# Mutating an antibody Fv against a Yersinia helix-turn-helix regulator

The target, a helix-turn-helix transcriptional regulator from Yersinia: MKRQFKEKTVLSAFPEIREWISNKIENGNRVVTSDVVSISGYSRSYFLREFDYHHQISVSKYIKRERLYHALNKVLELKNSNTTLKEISITLGFPSQSSFSRAFKSYFGVSPSKYVLINALMDY

The starting antibody Fv: VH: QVQLVQSGAEVKKPGSSVKVSCEASGVINGPFIDSWVRQAPGQGLEWMGGILNVNGKTNYAQKFQGRVTITADGLTSTVYMELSRLRSEDTAVYFCARRDFQYDDTDGLRIIWGQGTMVTVSA VL: DIQMTQSPSSLSASVGDRVTITCRASQSIKKDFNWYQQKPGKAPSLLIFSASNLQSGVPSRFSGSGSGTDFTLTISSLQPEDFATYYCQQLSIRSWTFGQGTKVEIK

Here is the predicted structure of the unmutated complex.
């Protein structure tokens, strides 16, 4: 089975799949690898291999990364809103604010509060 | 640890512009500020400005406001400093330097420096 | 804007001397303050960060102290490799300020 032919076929589907993941995350819905495989219409092994090949990241890591980037956008909005870190963590499907802060810090290297502070001090 | 590698030496005529690049090794997910610092021959260190990666916002020293532009390319992990309307007094070594809040627990105070780029302005 | 006034601008000293360099801020600052050593043709080399913390690989004869407006770099027993120019630096998120430098020369 030729990789180039599969790339054209599954490559055309990837933008829709990425948009679907983004929309689920924005709406606070749980998204796991099996959900993505299911909506793709491909076999699990084929989809996971092709996704990783084309994106250089596994589906599960991609979902985690996209959730954390969405969280980053929400955190950066905090300076002008009544939204709290607890509300953001709940909206994004984290079990607690502390688990959210640990995941955020693990990926971004600083706490959500520190990230907000750095960004606000650069604003004028 | 990230390494900062700058573009090579430049010789420029008065009135022209120079654009110096600073490329970082490795992937950076967290916030950092890249600054440009120059040093004229026999002179001290002079901060020119900096850029925050997360939102691309810049601050410039008043002396350079209107002549310096700092930009970033997140795809190539490269920061640029462009200095316009060059004069002989702009002859200096130009350094990029990074305050990386992700790298350590010292609030980024362990600054990482590029090797410097000599810019010579002469007729 | 914070101004950093460094003194002396130069000094001559012998190997084994105790050397003290001071830096004064125009207003009270916290510990976002560094000391650098620079040799000709090189980028500044970090000696002390956060006013008093010794950078890895820097000899223990270097020490930093101070708070508020007055900061001091001390070299307890000057060595031949310590003849260089020294800079203080205050940092904020928005801007940096350097002292004008202290050139330490062999007597």
């Amino acid at each position: 089975m030729k990789r180039q032919f599969k790339e054209k076929t599954v490559l055309s589907a990837f933008p829709e799949i990425r948009e679907w993941i983004s929309n689920k995350i924005e709406n606070g819905n749980r998204v796991v690898t099996s959900d993505v495989v299911s909506i793709s219409g491909y076999s699990r092994s084929y989809f996971l291999r092709e996704f990783d090949y084309h994106h250089q990241i596994s589906v599960s890591k991609y979902i985690k990364r996209e959730r954390l980037y969405h969280a980053l956008n929400k955190v950066l909005e905090l300076k002008n809103s009544n939204t709290t870190l607890k509300e953001i963590s709940i909206t994004l499907g984290f079990p607690s604010q502390s688990s959210f802060s640990r995941a955020f810090k693990s990926y971004f290297g600083v706490s959500p509060s520190k990230y907000v502070l750095i960004n606000a001090l650069m604003d004028y | 640890q990230v390494q900062l590698v700058q573009s090579g030496a430049e010789v420029k005529k008065p009135g022209s512009s120079v654009k110096v690049s600073c490329e970082a090794s490795g992937v950076i997910n967290g916030p950092f500020i890249d600054s440009w610092v120059r040093q004229a021959p026999g002179q001290g260190l002079e901060w020119m400005g900096g850029i925050l990666n997360v939102n691309g916002k810049t601050n410039y020293a008043q002396k350079f406001q209107g002549r310096v532009t700092i930009t970033a390319d997140g795809l190539t992990s490269t920061v640029y400093m462009e200095l316009s309307r060059l004069r002989s007094e702009d002859t200096a070594v130009y350094f990029c330097a990074r305050r990386d809040f992700q790298y350590d627990d010292t609030d980024g105070l362990r600054i990482i420096w590029g090797q410097g780029t000599m810019v010579t302005v002469s007729a | 804007d914070i101004q950093m006034t460094q003194s002396p601008s130069s000094l001559s000293a012998s190997v084994g001397d105790r050397v003290t360099i001071t830096c004064r801020a125009s207003q009270s600052i916290k510990k976002d303050f560094n000391w650098y050593q620079q040799k000709p043709g090189k980028a500044p080399s970090l000696l002390i960060f956060s006013a008093s913390n010794l950078q890895s690989g820097v000899p223990s004869r270097f020490s930093g102290s101070g708070s508020g407006t007055d900061f001091t770099l001390t070299i307890s027993s000057l060595q031949p490799e310590d003849f260089a120019t020294y800079y203080c630096q205050q940092l904020s998120i928005r801007s940096w300020t350097f002292g004008q430098g202290t050139k330490v020369e062999i007597k």

The site lies mostly near the target's C-terminus. It runs from Tyr107 and Phe108 through a short loop, along a helix bearing Lys114, Tyr115, Ile118, Asn119, Leu121 and Met122, to Asp123 and Tyr124. Binder residues are marked VH or VL, and unmarked residues belong to the target. Numbering is sequential along each chain and follows no antibody scheme. All structures and binding effects here come from computation, not experiment.

## CDR-L3 and the heavy-chain loops

What does VL p.Arg94Lys do in CDR-L3? It ranks worse than the starting design, which remains the template, the best design so far on which each variant is built. VL Arg94 hydrogen-bonds to the backbone of Asp123. Lysine keeps the charge with less reach, but the variant cannot be placed reliably, so the cause is uncertain.

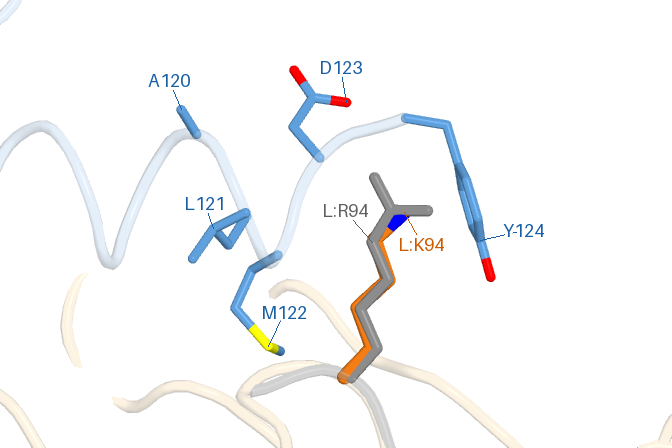
VL p.Arg94Lys near Met122, Asp123 and Tyr124, with the old side chain gray, the new one orange and target residues blue. Dashes in these pictures mark polar contacts in a single prediction; some don't hold up in repeat predictions, and the text doesn't count them.

How do VH p.Pro31Trp and VH p.Asp107Tyr fare together? They are predicted to be deleterious and are dropped. In CDR-H1, VH Pro31 rests against Val110, Tyr115 and Ile118, while VH Asp107 in CDR-H3 forms a salt bridge with Lys114. Added bulk or lost charge could be responsible, but there is no dependable model of the new contacts.

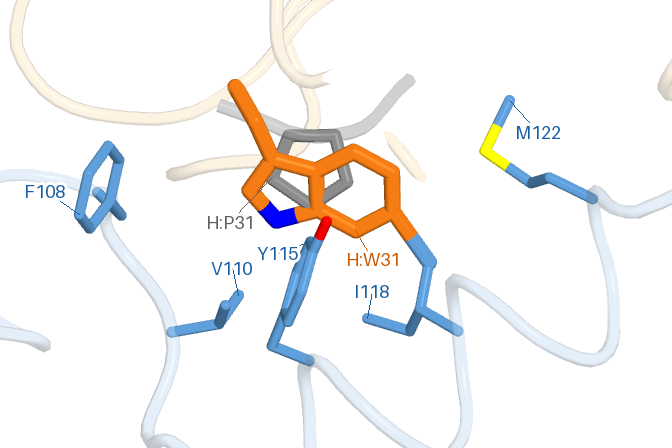
VH p.Pro31Trp among Phe108, Val110, Tyr115 and Ile118.

## The hydrophobic face from Phe108 to Met122

What follows from VH p.Gly50Met in CDR-H2? The predicted effect is positive, and this variant becomes the template. Glycine only grazes Met122, whereas methionine lies against it, plausibly adding nonpolar contact in this setting. VH Val54 and VH Asn55 gain contacts with Asn119, although VL Ile93 loses touch with Met122.

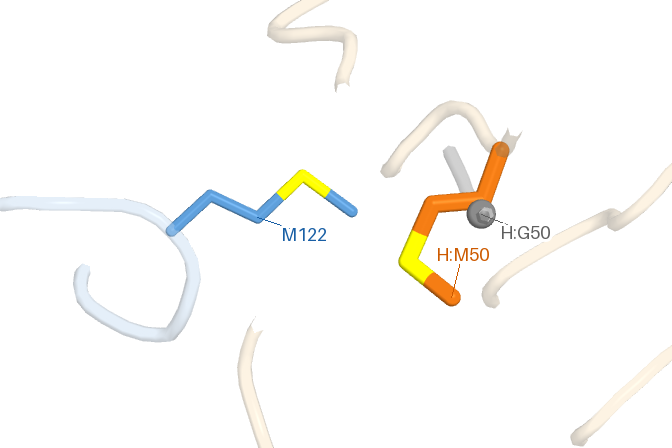
VH p.Gly50Met beside Met122.

Does VH p.Pro31Ile help or hurt? It is expected to help and is carried forward. VH Ile31 keeps the contacts with Val110 and Tyr115, trades Ile118 for Phe108, and forms a backbone-to-backbone hydrogen bond with Phe108. Proline has no amide hydrogen, so gaining a backbone donor with a moderately sized hydrophobic side chain may explain the result. Nearby, VH Val54 shifts from Asn119 to Leu72, and VH Asn55 swaps a hydrogen bond to the Asn119 backbone for one to Tyr115.

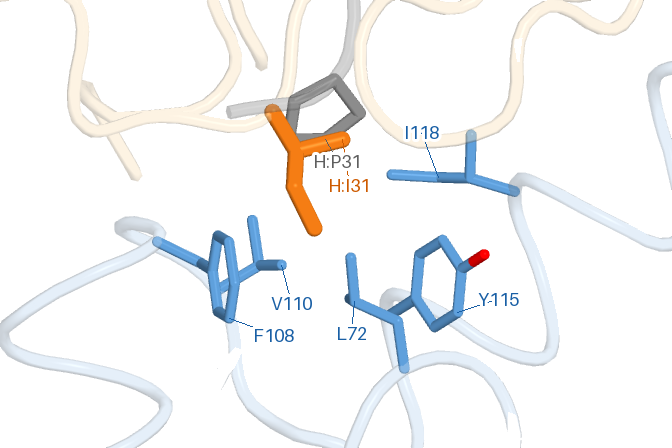
VH p.Pro31Ile with Leu72, Phe108, Val110, Tyr115 and Ile118.

What about an aromatic ring in CDR-H2, through VH p.Leu52Phe? The variant ranks far worse and is discarded. VH Leu52 sits against Ile118 and Met122, and phenylalanine also reaches Tyr115 and Asn119. However, VH Ile31 loses its Phe108 hydrogen bond and Val110 contact, and VH Asn55 its bond to Tyr115. The ring probably pushes its neighbours out of position.

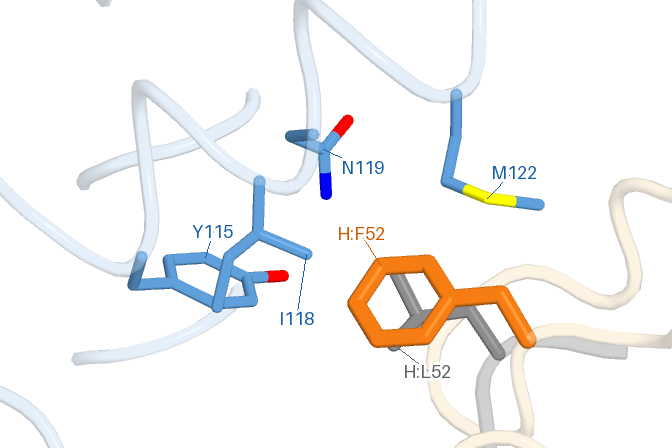
VH p.Leu52Phe facing Tyr115, Ile118, Asn119 and Met122.

How does VH p.Ile33Phe with VH p.Val54Met compare? The pair is predicted to be strongly deleterious, so the template stands. VH Phe33 adds Ile118 to the existing Met122 contact, while VH Met54 keeps Leu72 but leaves Tyr115 for Phe108. VH Met50 comes away from Met122, and VH Asn29 loses a hydrogen bond to Tyr107. The larger side chains may distort the fit, though neither can be blamed individually.

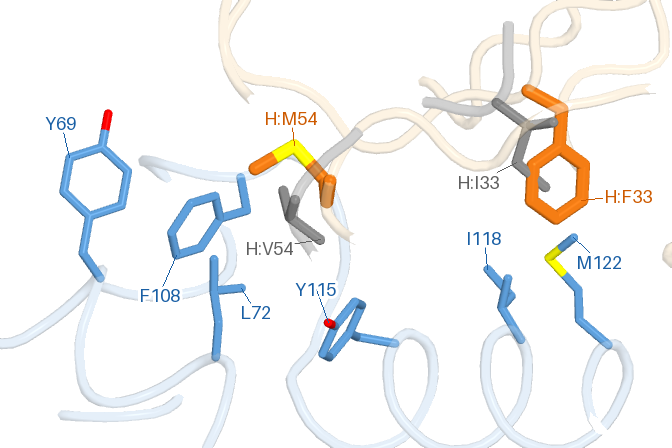
VH p.Val54Met and VH p.Ile33Phe with Leu72, Phe108, Tyr115, Ile118 and Met122.

## The C-terminal helix and tail

What does VL p.Arg94Lys do on the present template? Here it is predicted to be neutral and is not adopted. VL Arg94 now touches Met122 and Tyr124 and bonds to the backbones of Asp123 and Tyr124. Lysine retains only the Tyr124 interactions, which appear sufficient. The same mutation ranks worse on the starting design, so its effect seems to depend on the surrounding interface.

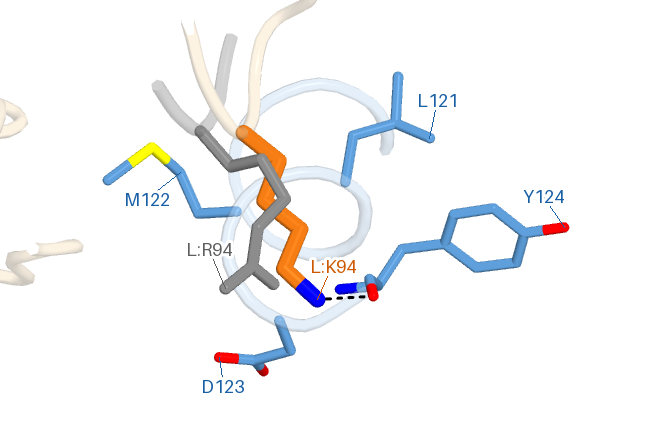
VL p.Arg94Lys beside Leu121, Met122, Asp123 and Tyr124.

What happens when VH p.Lys57Tyr accompanies VL p.Ile93Leu? The predicted effect is strongly negative, and both are dropped. In CDR-H2, VH Lys57 hydrogen-bonds to Asn119, lies along Met122 and forms a salt bridge with Asp123, whereas tyrosine keeps only the Met122 contact. VL Leu93 holds Ile118 and Leu121 but loses Met122. VH Asn55 also loses its bonds to Tyr115 and Asn119, and VH Leu52 leaves Ile118. The broken polar network is a likely cause, though the mutations are not tested separately.

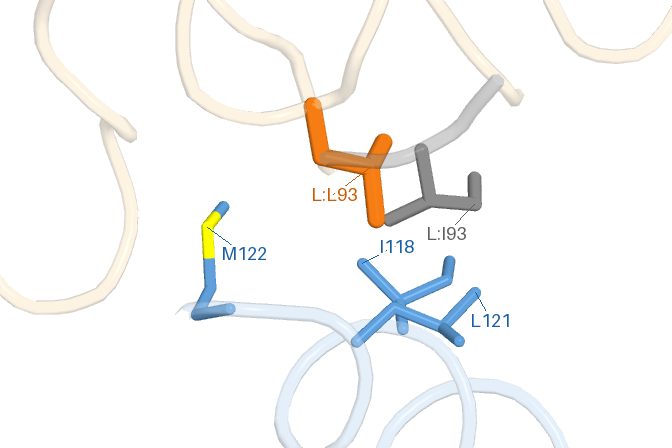
VL p.Ile93Leu against Ile118, Leu121 and Met122.

Where does VH p.Asn59Thr plus VH p.Phe101Met rank? It comes out about level with the template, which is kept. VH Thr59 preserves asparagine's hydrogen bond to the Met122 backbone. In CDR-H3, VH Met101 covers Ile118 as phenylalanine does, and its backbone bonds to Lys114, while the salt bridge from VH Asp107 disappears. These changes may roughly cancel.

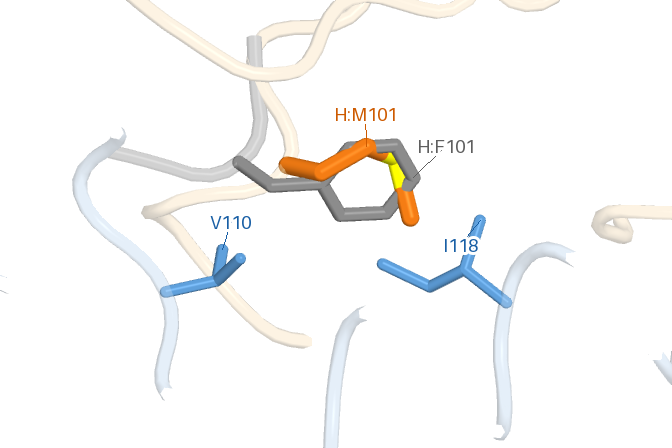
VH p.Phe101Met near Val110 and Ile118.

What is the effect of VH p.Leu52His? It is expected to hurt badly and is rejected. No reliable bound arrangement emerges, so the new contacts are unknown. A polar, rigid ring is plausibly a poor substitute for leucine against the nonpolar Ile118 and Met122.

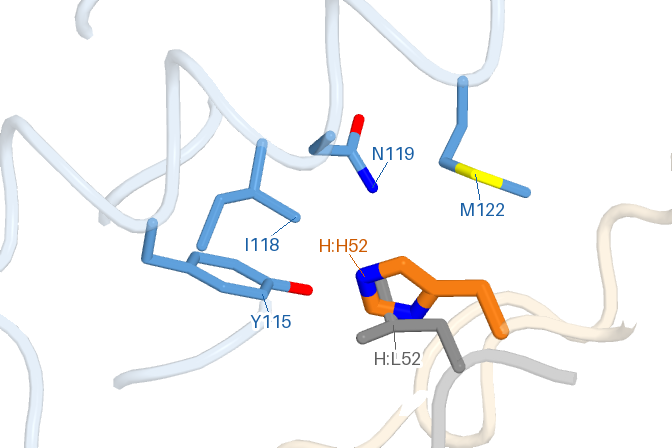
VH p.Leu52His with Tyr115, Ile118, Asn119 and Met122.

And VH p.Leu52Ala together with VL p.Arg94Ile? This variant ranks far worse, leaving the template unchanged. VH Ala52 reaches Met122 but no longer Ile118. VL Ile94 also keeps Met122, while giving up the hydrogen bonds to Asp123 and Tyr124. VH Ile33 and VH Met50 both separate from Met122. An underfilled centre, a released tail or both could account for the drop.

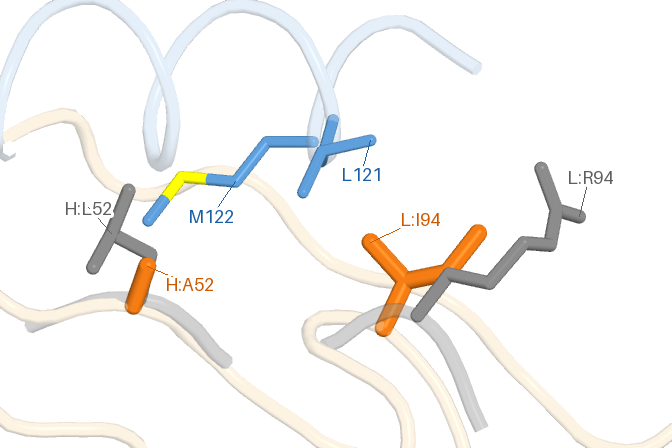
VL p.Arg94Ile and VH p.Leu52Ala near Leu121 and Met122, with the old binder laid onto the new pose.

## Between Tyr107 and Met122

What comes of VH p.Asn29Pro combined with the reversion VH p.Met50Gly? The pair is predicted to be neutral and is not retained. In CDR-H1, VH Pro29 still touches Tyr107 but lacks asparagine's hydrogen bond, and VH Gly50 gives up Met122. Given methionine's earlier benefit, the contacts do not explain the tie. Its value may depend on the other residues present.

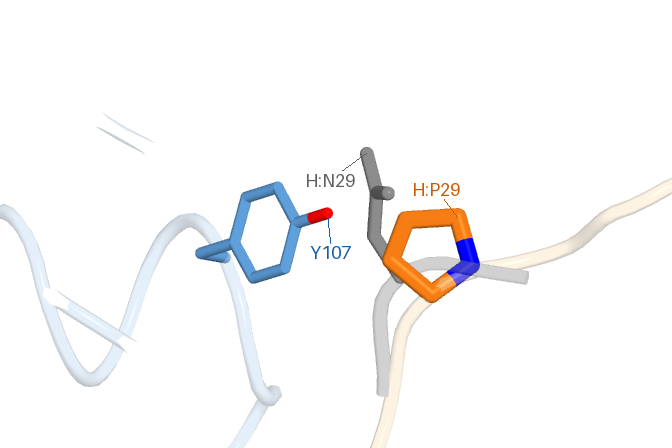
VH p.Asn29Pro beside Tyr107.

How does VH p.Thr58Met fare in CDR-H2? It ranks about the same, so threonine stays. Both residues merely brush Met122, which suggests that this side chain contributes little to the interface.

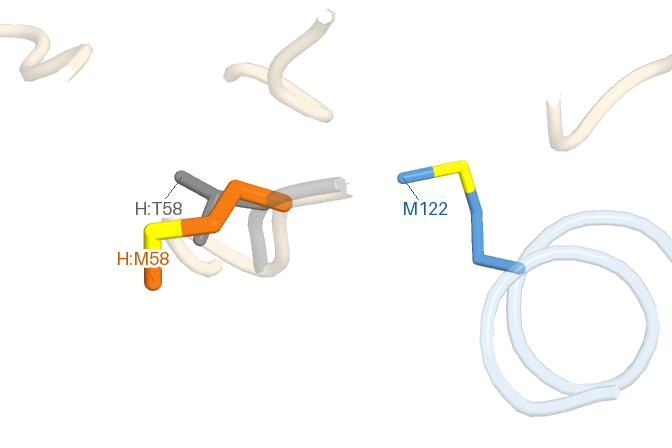
VH p.Thr58Met near Met122.

What if VH p.Asn29Pro is paired with VH p.Gly30Arg? No clear effect is predicted, and the template stands. VH Pro29 makes no lasting contact with Tyr107, and VH Arg30, like glycine, only skims Tyr107 and Phe108. Elsewhere, VH Ile31 loses Val110, and VH Asp105 replaces VH Asp107 as the salt-bridge partner of Lys114. This edge of CDR-H1 appears tolerant.

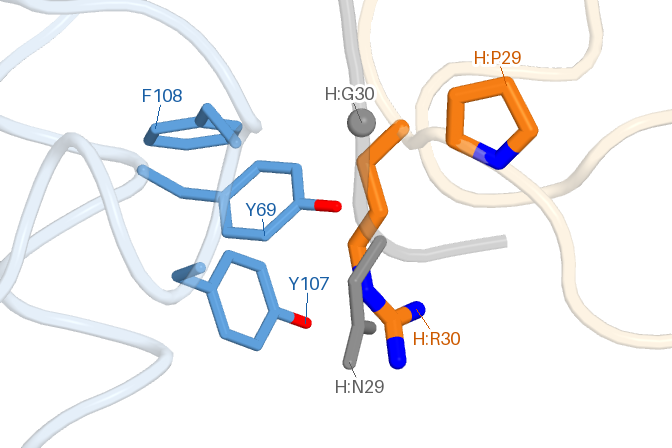
VH p.Gly30Arg and VH p.Asn29Pro with Tyr69, Tyr107 and Phe108.

What does a negative charge from VH p.Val54Glu do? It is predicted to be deleterious and is set aside. Glutamate keeps valine's contacts with Leu72 and Tyr115 and adds a hydrogen bond to Tyr115. However, VH Asn55 loses its own bond to that tyrosine, VH Ile31 loses Val110, and VH Ile33 loses Met122. The new bond may simply replace an old one, at the cost of placing a charge on a largely nonpolar patch.

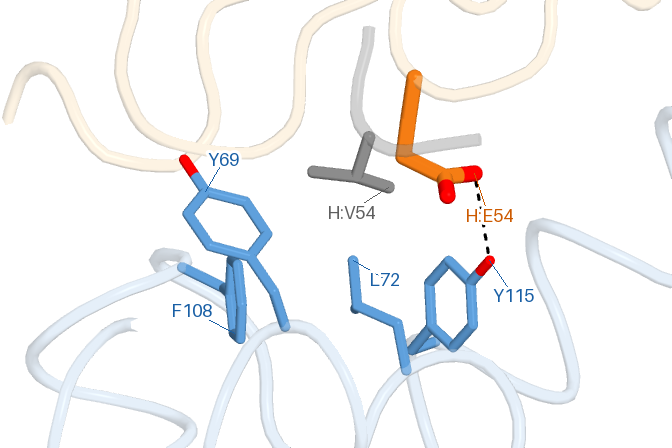
VH p.Val54Glu among Tyr69, Leu72, Phe108 and Tyr115.

How does VH p.Asn29Pro behave alone? It is predicted to be neutral and is not adopted. The hydrogen bond to Tyr107 goes and only a glancing contact remains, so that bond seems dispensable. This also suggests that proline is not hiding a large penalty when paired with VH p.Met50Gly.

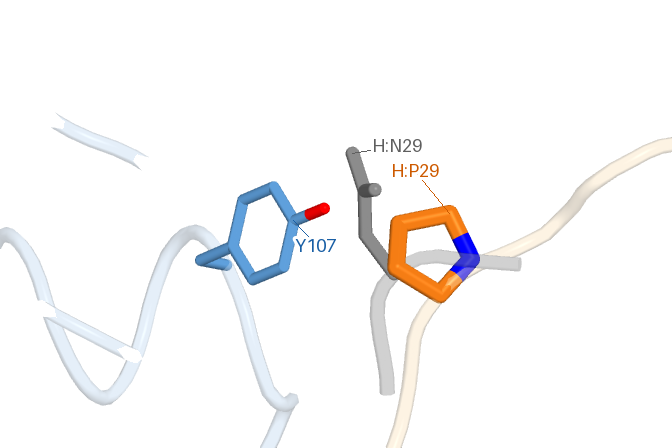
VH p.Asn29Pro next to Tyr107.

What results from VH p.Gln102Lys with VL p.Ile93Phe? The pair is predicted to be beneficial and becomes the template. In CDR-H3, VH Gln102 touches only Gly109, while lysine also lies along Tyr107 and Phe108 and hydrogen-bonds to the Tyr107 backbone. VL Phe93 meets Ile118, Leu121 and Met122, as isoleucine does, but with a broader surface. VH Phe101 gains Val110 as VH Ile31 loses it, VH Ile33 leaves Met122, and VH Asn29 loses its hydrogen bond. Lysine's reach to a backbone carbonyl near a helix end, fuller hydrophobic coverage, or both may supply the gain.

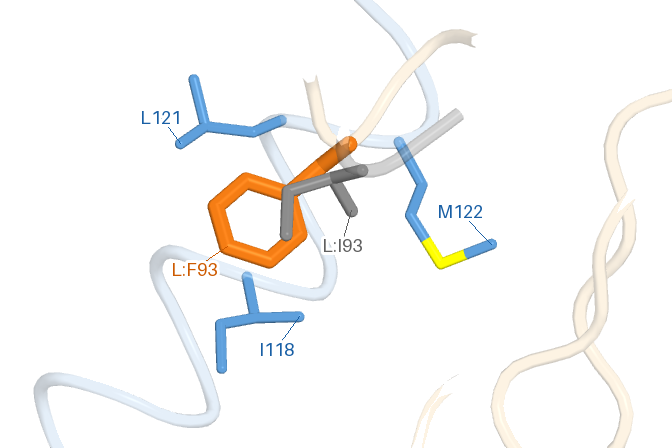
VL p.Ile93Phe against Ile118, Leu121 and Met122.

## The whole interface

The best design overall carries VH p.Pro31Ile, VH p.Gly50Met, VH p.Gln102Lys and VL p.Ile93Phe. It ranks far better than the start, and its interface is modelled with confidence.

Its sequence: VH: QVQLVQSGAEVKKPGSSVKVSCEASGVINGIFIDSWVRQAPGQGLEWMGMILNVNGKTNYAQKFQGRVTITADGLTSTVYMELSRLRSEDTAVYFCARRDFKYDDTDGLRIIWGQGTMVTVSA VL: DIQMTQSPSSLSASVGDRVTITCRASQSIKKDFNWYQQKPGKAPSLLIFSASNLQSGVPSRFSGSGSGTDFTLTISSLQPEDFATYYCQQLSFRSWTFGQGTKVEIK

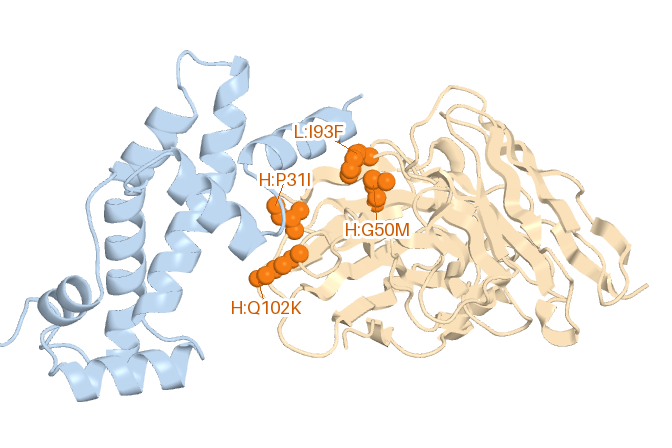
The final complex, with the target pale blue, the binder pale orange and side chains that differ from the start as orange spheres.

The predictions favor a closely fitted hydrophobic cover over Ile118, Leu121 and Met122, provided by VH Leu52, VH Phe101 and VL Phe93. VH Met50 joins it, although its benefit seems to depend on context. Toward Phe108 and Tyr115, they favor modest aliphatic side chains: VH Val54, and VH Ile31 with its available backbone amide. Around these, VH Asn55 and VH Lys57 supply polar partners for Tyr115, Asn119 and Asp123. The long VH Lys102 reaches the Tyr107 backbone, though it is supported only in combination with VL Phe93.

VH positions 29, 30, 58, 59 and 101 tolerate the substitutions tried. The predictions argue against rings at VH 52, a negative charge at VH 54 and, from paired mutations only, shrinking VH Leu52, enlarging VH 33 and VH 54 together, or removing the charge of VH Lys57. Above all, they disfavor new contacts that come at the expense of the hydrogen bonds to Phe108, Tyr115 and Asn119.